# A nanobody against a DUF5069 protein from Nitrospinaceae

A glutamate in one of the target's loops is the landmark of this site, met by residues from all three of the nanobody's binding loops (CDRs) and by its framework. The target is a DUF5069 domain-containing protein from Nitrospinaceae, possibly just one domain of it.

Target sequence: MQVLDLTKEYPRSPKDSMCGLVHIPRMIDKARAFREHKLGEYIFPCPLDKLVLNFMRVDEIEFADKAYALSETAFAEWLEDTLKIKSAAEKEFINRQILGRKPDNEDRLKYFVDIRNRIDPSRTDIITWVGLLDLEEGH

Starting nanobody: QVQLQESGGGLVQAGGSLRLSCAASGNFLPIFRLGWYRQAPGKEREFVAAIDIFLGTNYADSVKGRFTISRDNAKNTVYLQMNSLKPEDTAVYYCASERQGYWGQGTQVTVSS

Co-folded model of the target and the binder:
């Protein structure tokens, strides 16, 4: 199992999915990096990670233990079992909340727009936090 | 080029508090993630805390519950509130974007017994 050094490399996009749930591949990368002290300034669990963890009813410690101990195939099997009581509609709902999360007040919006414009002012189509992450990380 | 400038260091008695500031300036790409690091004499530099633009935070175990990192997006400034200081916290404190290779000059924190 390879653990990404997040002081040098980017984690997978927050839009990547596993077992019908977005964000999971990114969380695996961060959790593994955390366990090997390679997380750098990345945050695990960040606010978006917490939405996923709450949906799964799994805390960050258990998630990290599984991500570190298991291959991606074995993790996907554990994840499928963990999510078997969730309907496709419930997964779609949380996916939309994660993918659609955006600045929730004027100060955060001004900051968001300033940051986006310093990277690429032509991308006025980017209005969500995950979109800004993809822009910054080059995904 | 990004310039990171720490301030707020000084001498404080054990049990006391200090608030460090890190102001980012210059013509640069935005800093999505910023961290505080510290280095005591004769020791390796160690991670203290990090904050991202989503206000997510992470702390080293040795400071969790005593230190609080925060961010003022309008001022492009990150803060480290250090409470219940111990002599072991004595170090030069740096703010940094480690991935981008930007480091401040450091500010000395000295905690006397």
């Amino acid at each position: 199992m390879q653990v990404l050094d997040l002081t040098k490399e980017y984690p997978r996009s927050p839009k990547d999915s596993m077992c019908g749930l977005v964000h999971i591949p990114r969380m695996i990368d961060k959790a593994r990096a955390f366990r090997e002290h390679k997380l750098g300034e990345y945050i695990f669990p960040c606010p978006l990670d917490k939405l996923v963890l709450n949906f799964m009813r799994v805390d960050e410690i258990e998630f990290a233990d599984k991500a570190y101990a298991l291959s991606e195939t074995a993790f996907a099997e554990w994840l499928e079992d963990t999510l078997k009581i969730k309907s496709a509609a419930e997964k779609e709902f949380i996916n939309r909340q994660i993918l659609g999360r955006k600045p929730d007040n004027e100060d955060r919006l001004k900051y968001f727009v300033d940051i986006r414009n310093r990277i690429d002012p032509s991308r006025t189509d980017i209005i969500t936090w995950v979109g800004l992450l993809d822009l910054e990380e080059g995904h | 080029q990004v310039q990171l400038q720490e301030s707020g260091g000084g001498l404080v008695q054990a049990g006391g508090s200090l608030r460090l500031s890190c102001a980012a300036s210059g013509n640069f790409l935005p800093i999505f993630r910023l961290g505080w690091y510290r280095q005591a004499p004769g020791k390796e530099r160690e991670f203290v805390a990090a904050i991202d633009i989503f206000l997510g935070t992470n702390y080293a175990d040795s400071v969790k519950g005593r230190f609080t990192i925060s961010r003022d997006n309008a001022k492009n400034t990150v803060y480290l509130q250090m409470n219940s200081l111990k002599p072991e916290d004595t170090a030069v404190y740096y703010c940094a974007s480690e991935r981008q290779g930007y480091w401040g000059q450091g500010t000395q924190v000295t905690v006397s017994s």

That glutamate is Glu41. Numbering runs sequentially along each chain, without an antibody scheme. All structures and binding effects here come from computation, and none was measured. Each variant is compared with the template, the best design so far.

## CDR3 and the target's loops

What does Arg99→Leu do? The binder's Arg99 hydrogen-bonds to the backbone of target Leu6, Lys8 and Glu9 and lies against Thr7, Glu9 and Tyr10. Predicted affinity increases, and this variant becomes the template. Leucine gives up the hydrogen bonds but rests along Thr7 through Tyr10, suggesting that compact nonpolar contact is worth more here.

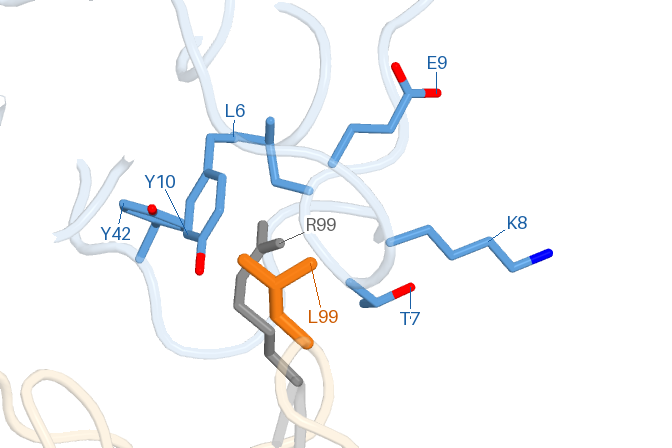
Arg99→Leu beside target Leu6 through Tyr10 and Tyr42, with the old side chain gray, the new one orange and target residues blue. These views use one predicted model apiece and draw its polar contacts as dashes; only those that persist from model to model count as bonds in the text.

How does Glu98→Val/Gln100→Asn fare? The binder's Glu98 touches target Thr7 and makes a backbone hydrogen bond to Glu41, bringing two negative charges close, while Gln100 has no lasting contact. The variant is expected to be a stronger binder, and both mutations are kept. Val98 retains the hydrogen bond and contacts Thr7 and Glu41, and Asn100 grazes Tyr10. Relief of repulsion is a plausible cause, though neither mutation is tested alone.

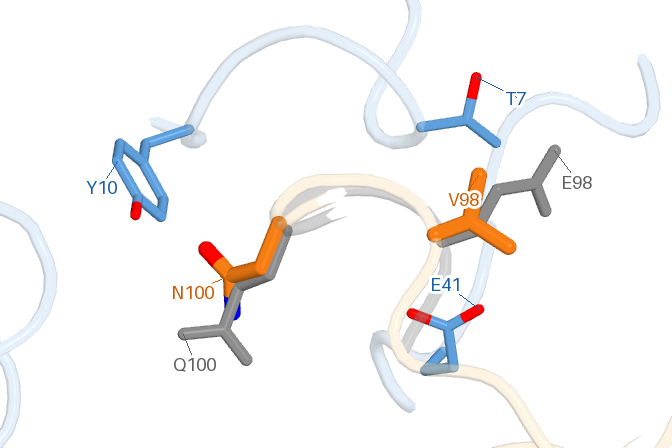
Glu98→Val/Gln100→Asn with target Thr7, Tyr10 and Glu41.

## CDR1 and the helical face

Does Phe28→Met matter, when the binder's Phe28 only brushes target Arg118? Predicted affinity holds steady, so the template stands. Met28 makes a backbone hydrogen bond to Arg118, with no evident benefit.

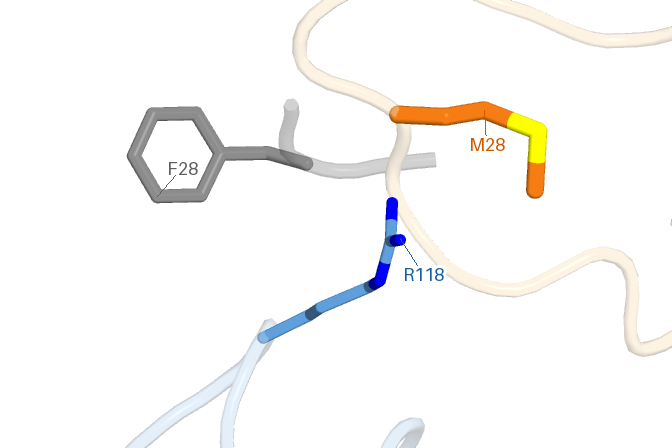
Phe28→Met near target Arg118.

What about Pro30→Ser, replacing a ring that sits against target Ile115 and Ile119? The predicted effect is positive, and serine joins the template. It contacts Asp114 and Arg118, hydrogen-bonding to the latter through both backbone and side chain. Contacts also shift elsewhere, with binder Phe54 trading target Leu133 for Arg108, so removing the rigid proline may let the nanobody settle differently.

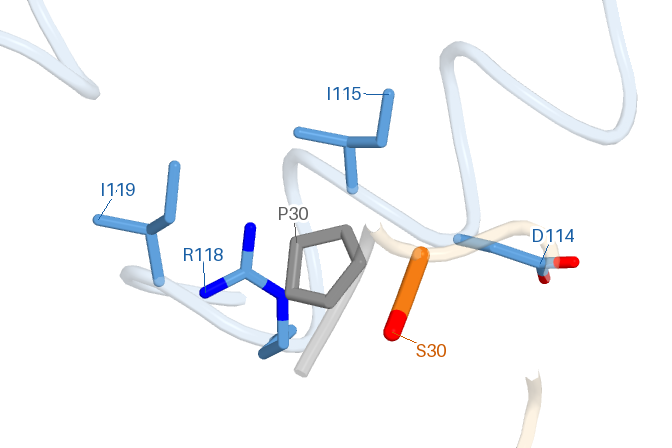
Pro30→Ser with target Asp114, Ile115, Arg118 and Ile119.

## Positions in CDR1 and CDR3

What follows from Leu29→Ser/Leu99→Ser? The binder's Leu29 leans on target Lys110 and Tyr111, while Leu99 covers Thr7 through Tyr10 and Tyr42. Predicted affinity decreases, and the pair is dropped. Ser29 hydrogen-bonds to Lys110 and Asp114, but Ser99 hardly reaches Tyr10 and Glu41. Lost packing at 99 is the likely cost, although this variant alone cannot show that.

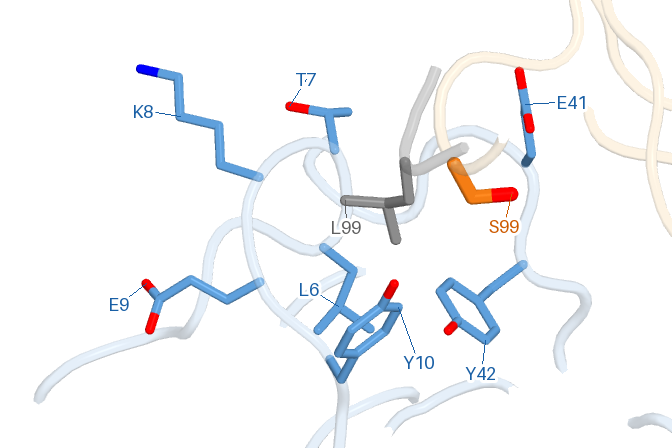
Leu99→Ser with target Leu6 through Tyr10, Glu41 and Tyr42.

How is Arg33→Trp received? The binder's Arg33 lies against target Glu41 and Tyr42 and forms a salt bridge with Glu136, despite the like charge of Arg26 nearby. This is expected to be a far weaker binder, so arginine stays. No reliable bound structure emerges. Tryptophan cannot make the salt bridge, and its broad ring may not fit.

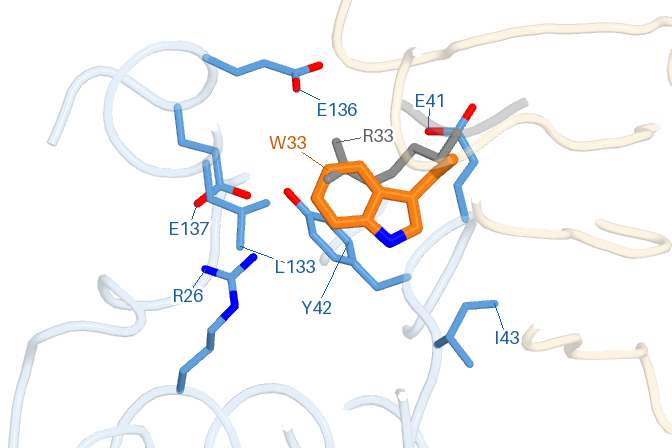
Arg33→Trp among target residues including Arg26, Glu41, Tyr42 and Glu136.

What happens with Phe32→Leu? The binder's Phe32 touches target Ile115, Trp129, Leu132, Leu133 and Glu136. The predicted effect is neutral, and phenylalanine remains. Leucine keeps only Ile115 and Glu136, so the ring's wider reach appears dispensable.

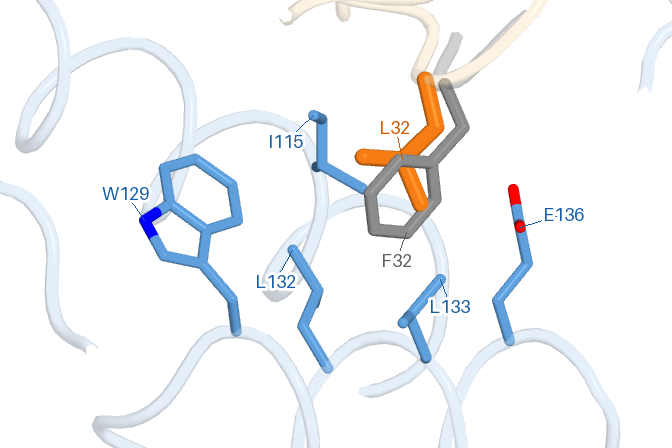
Phe32→Leu with target Ile115, Trp129, Leu132, Leu133 and Glu136.

And Leu29→Ser alone, again replacing the leucine against target Lys110 and Tyr111? Predicted affinity increases, giving a new template. Ser29 stays against Tyr111 and hydrogen-bonds to Asp114, whose carboxylate probably suits a hydroxyl better than a hydrocarbon. This also points to Leu99→Ser as the liability in the earlier pair.

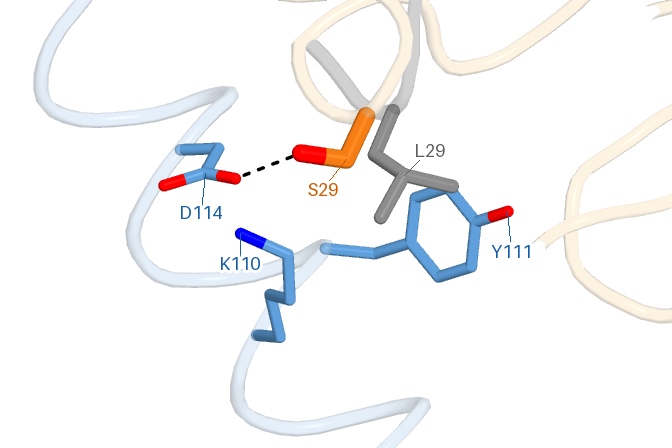
Leu29→Ser with target Lys110, Tyr111 and Asp114.

## Around Glu41 and Tyr10

What comes of Ala50→Arg/Leu99→His? Ala50, in the binder's CDR2, sits against target Glu41, and Leu99 now contacts Thr7, Lys8, Tyr10 and Tyr42. The predicted effect is strongly negative, and neither mutation is kept. The complex cannot be modelled with confidence. Arginine may crowd Glu41 despite its complementary charge, or histidine may be too polar for leucine's place, but the two effects cannot be separated.

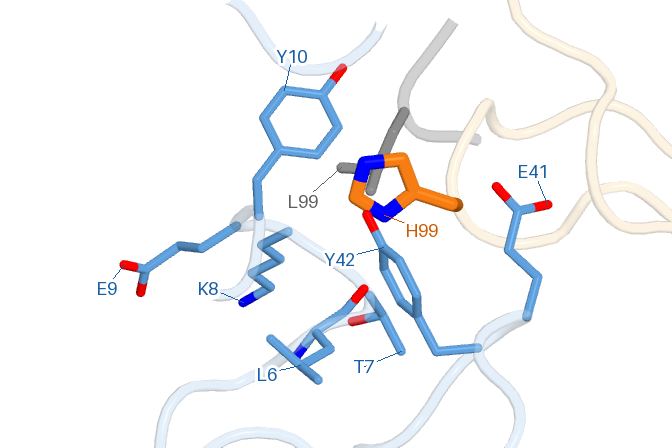
Leu99→His with target Leu6 through Tyr10, Glu41 and Tyr42.

Does Leu34→Ile register, at a binder position that scarcely meets target Glu41? Predicted affinity is essentially unchanged, as is the template. Isoleucine makes the same marginal contact, so its different branching probably matters little to the target.

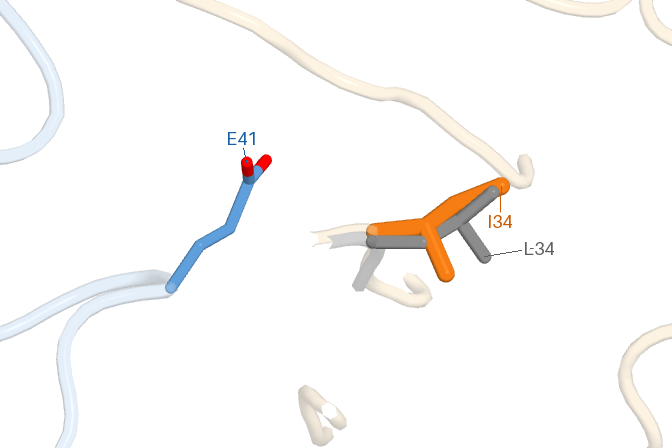
Leu34→Ile near target Glu41.

How does Leu99→Tyr perform against target Thr7, Lys8, Tyr10 and Tyr42, the leucine's partners? Predicted affinity decreases sharply, and leucine is retained. Tyrosine hydrogen-bonds to the backbone of Leu6 and Glu9 and contacts Lys8 through Tyr10 and Tyr42, while both it and binder Val98 lack contact with Thr7. The larger ring may displace CDR3, but the contacts do not explain so large a loss.

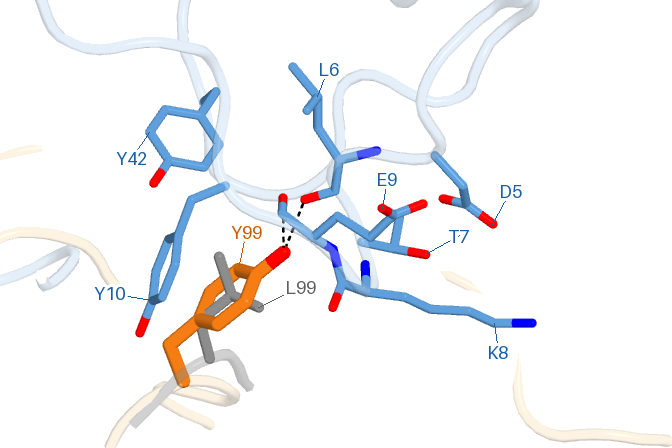
Leu99→Tyr with target Asp5 through Tyr10 and Tyr42.

## Arg118 and the Tyr10 loop

What does restoring two starting residues, Ser30→Pro/Leu99→Arg, do? The binder's Ser30 contacts target Asp114 and makes a backbone hydrogen bond to Arg118, while Leu99 lies on Thr7, Lys8, Tyr10 and Tyr42. The variant is expected to be a weaker binder and is set aside. Arg99 regains its hydrogen bonds, and Pro30 keeps the bond to Arg118, but binder Ser29 loses Tyr111 and Asp114. Either mutation could contribute, in line with their earlier individual results.

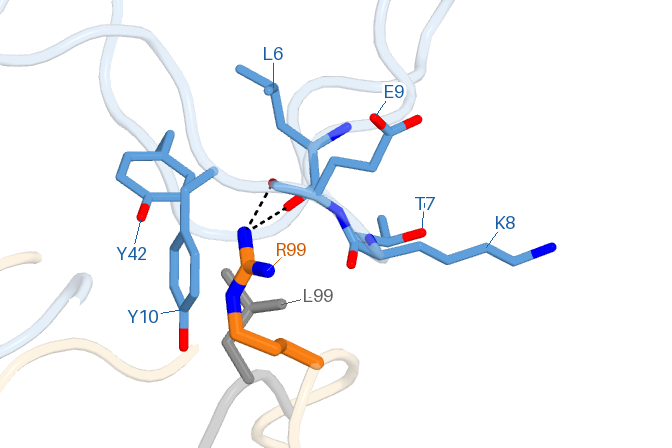
Leu99→Arg with target Leu6 through Tyr10 and Tyr42.

What is the effect of Tyr102→Phe, where the binder's ring rests on target Arg118? Predicted affinity stays about level, and tyrosine remains. Phenylalanine makes the same contact, implying that the hydroxyl adds little.

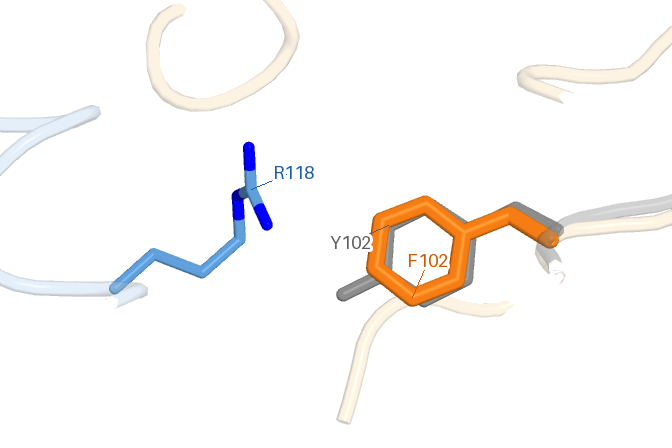
Tyr102→Phe beside target Arg118.

What about Ser30→Gly, removing the side chain of a binder residue that meets target Asp114 and Arg118? The variant is expected to bind about as well, so the template keeps serine. Glycine preserves the backbone hydrogen bond to Arg118, and binder Ser29 gains a bond to Lys110. Serine's earlier advantage therefore seems to owe more to replacing proline than to its hydroxyl.

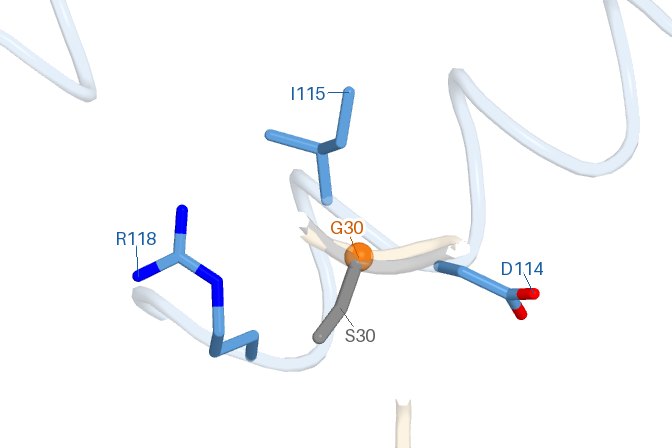
Ser30→Gly with target Asp114, Ile115 and Arg118.

How does Leu99→Glu behave in the leucine's place against target Thr7, Lys8, Tyr10 and Tyr42? It is expected to be a much weaker binder and is not adopted. Glutamate loses those contacts and lies near target Glu136, whose salt bridge with binder Arg33 disappears. Lost packing and charge repulsion probably both contribute.

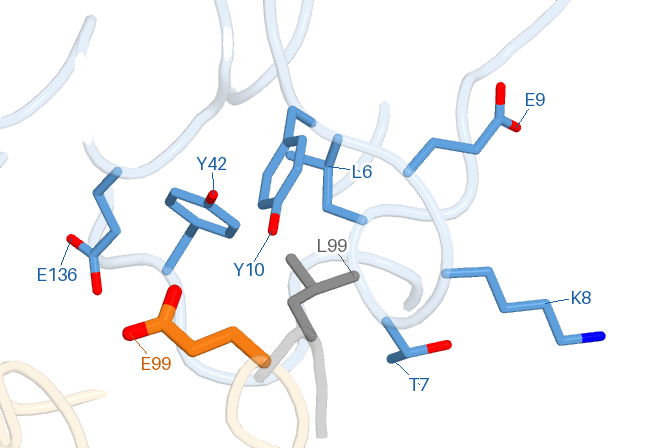
Leu99→Glu with target Leu6 through Tyr10, Tyr42 and Glu136.

## What this target wants

The best design carries Leu29→Ser/Pro30→Ser/Glu98→Val/Arg99→Leu/Gln100→Asn. Its interface is modelled confidently, and it is expected to be a far stronger binder than the starting nanobody.

Final nanobody: QVQLQESGGGLVQAGGSLRLSCAASGNFSSIFRLGWYRQAPGKEREFVAAIDIFLGTNYADSVKGRFTISRDNAKNTVYLQMNSLKPEDTAVYYCASVLNGYWGQGTQVTVSS

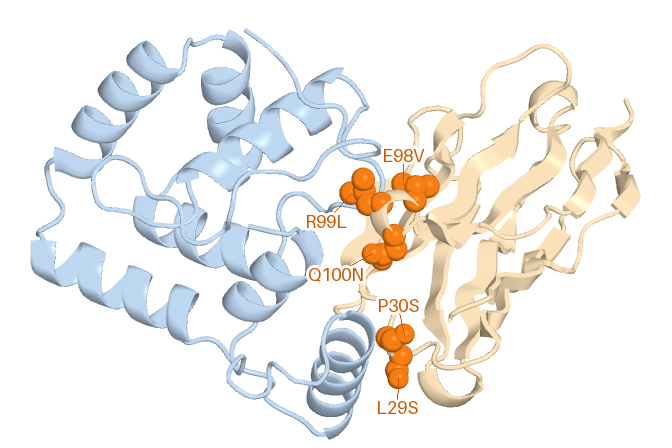
The final complex, with the target pale blue, the binder pale orange and side chains that differ from the start shown as orange spheres.

At binder position 99, the predictions favor a medium-sized nonpolar side chain against target Thr7, Lys8, Tyr10 and Tyr42. Leucine outranks arginine, serine, tyrosine and glutamate, even where these offer hydrogen bonds. Around target Glu41, the favored arrangement keeps Arg33, bridged to Glu136, with uncharged Val98 and small Ala50, although the evidence at 98 and 50 comes only from paired mutations.

On the helical face, the predictions favor serine at 29 for target Asp114 and serine or glycine at 30 beside Arg118. Binder Ile53 and Phe54 cover target Trp129 but are untested, while 28, 32, 34 and 102 tolerate the conservative swaps tried. The predictions argue against proline at 30, tryptophan at 33 and acidic side chains near target Glu41 or Glu136.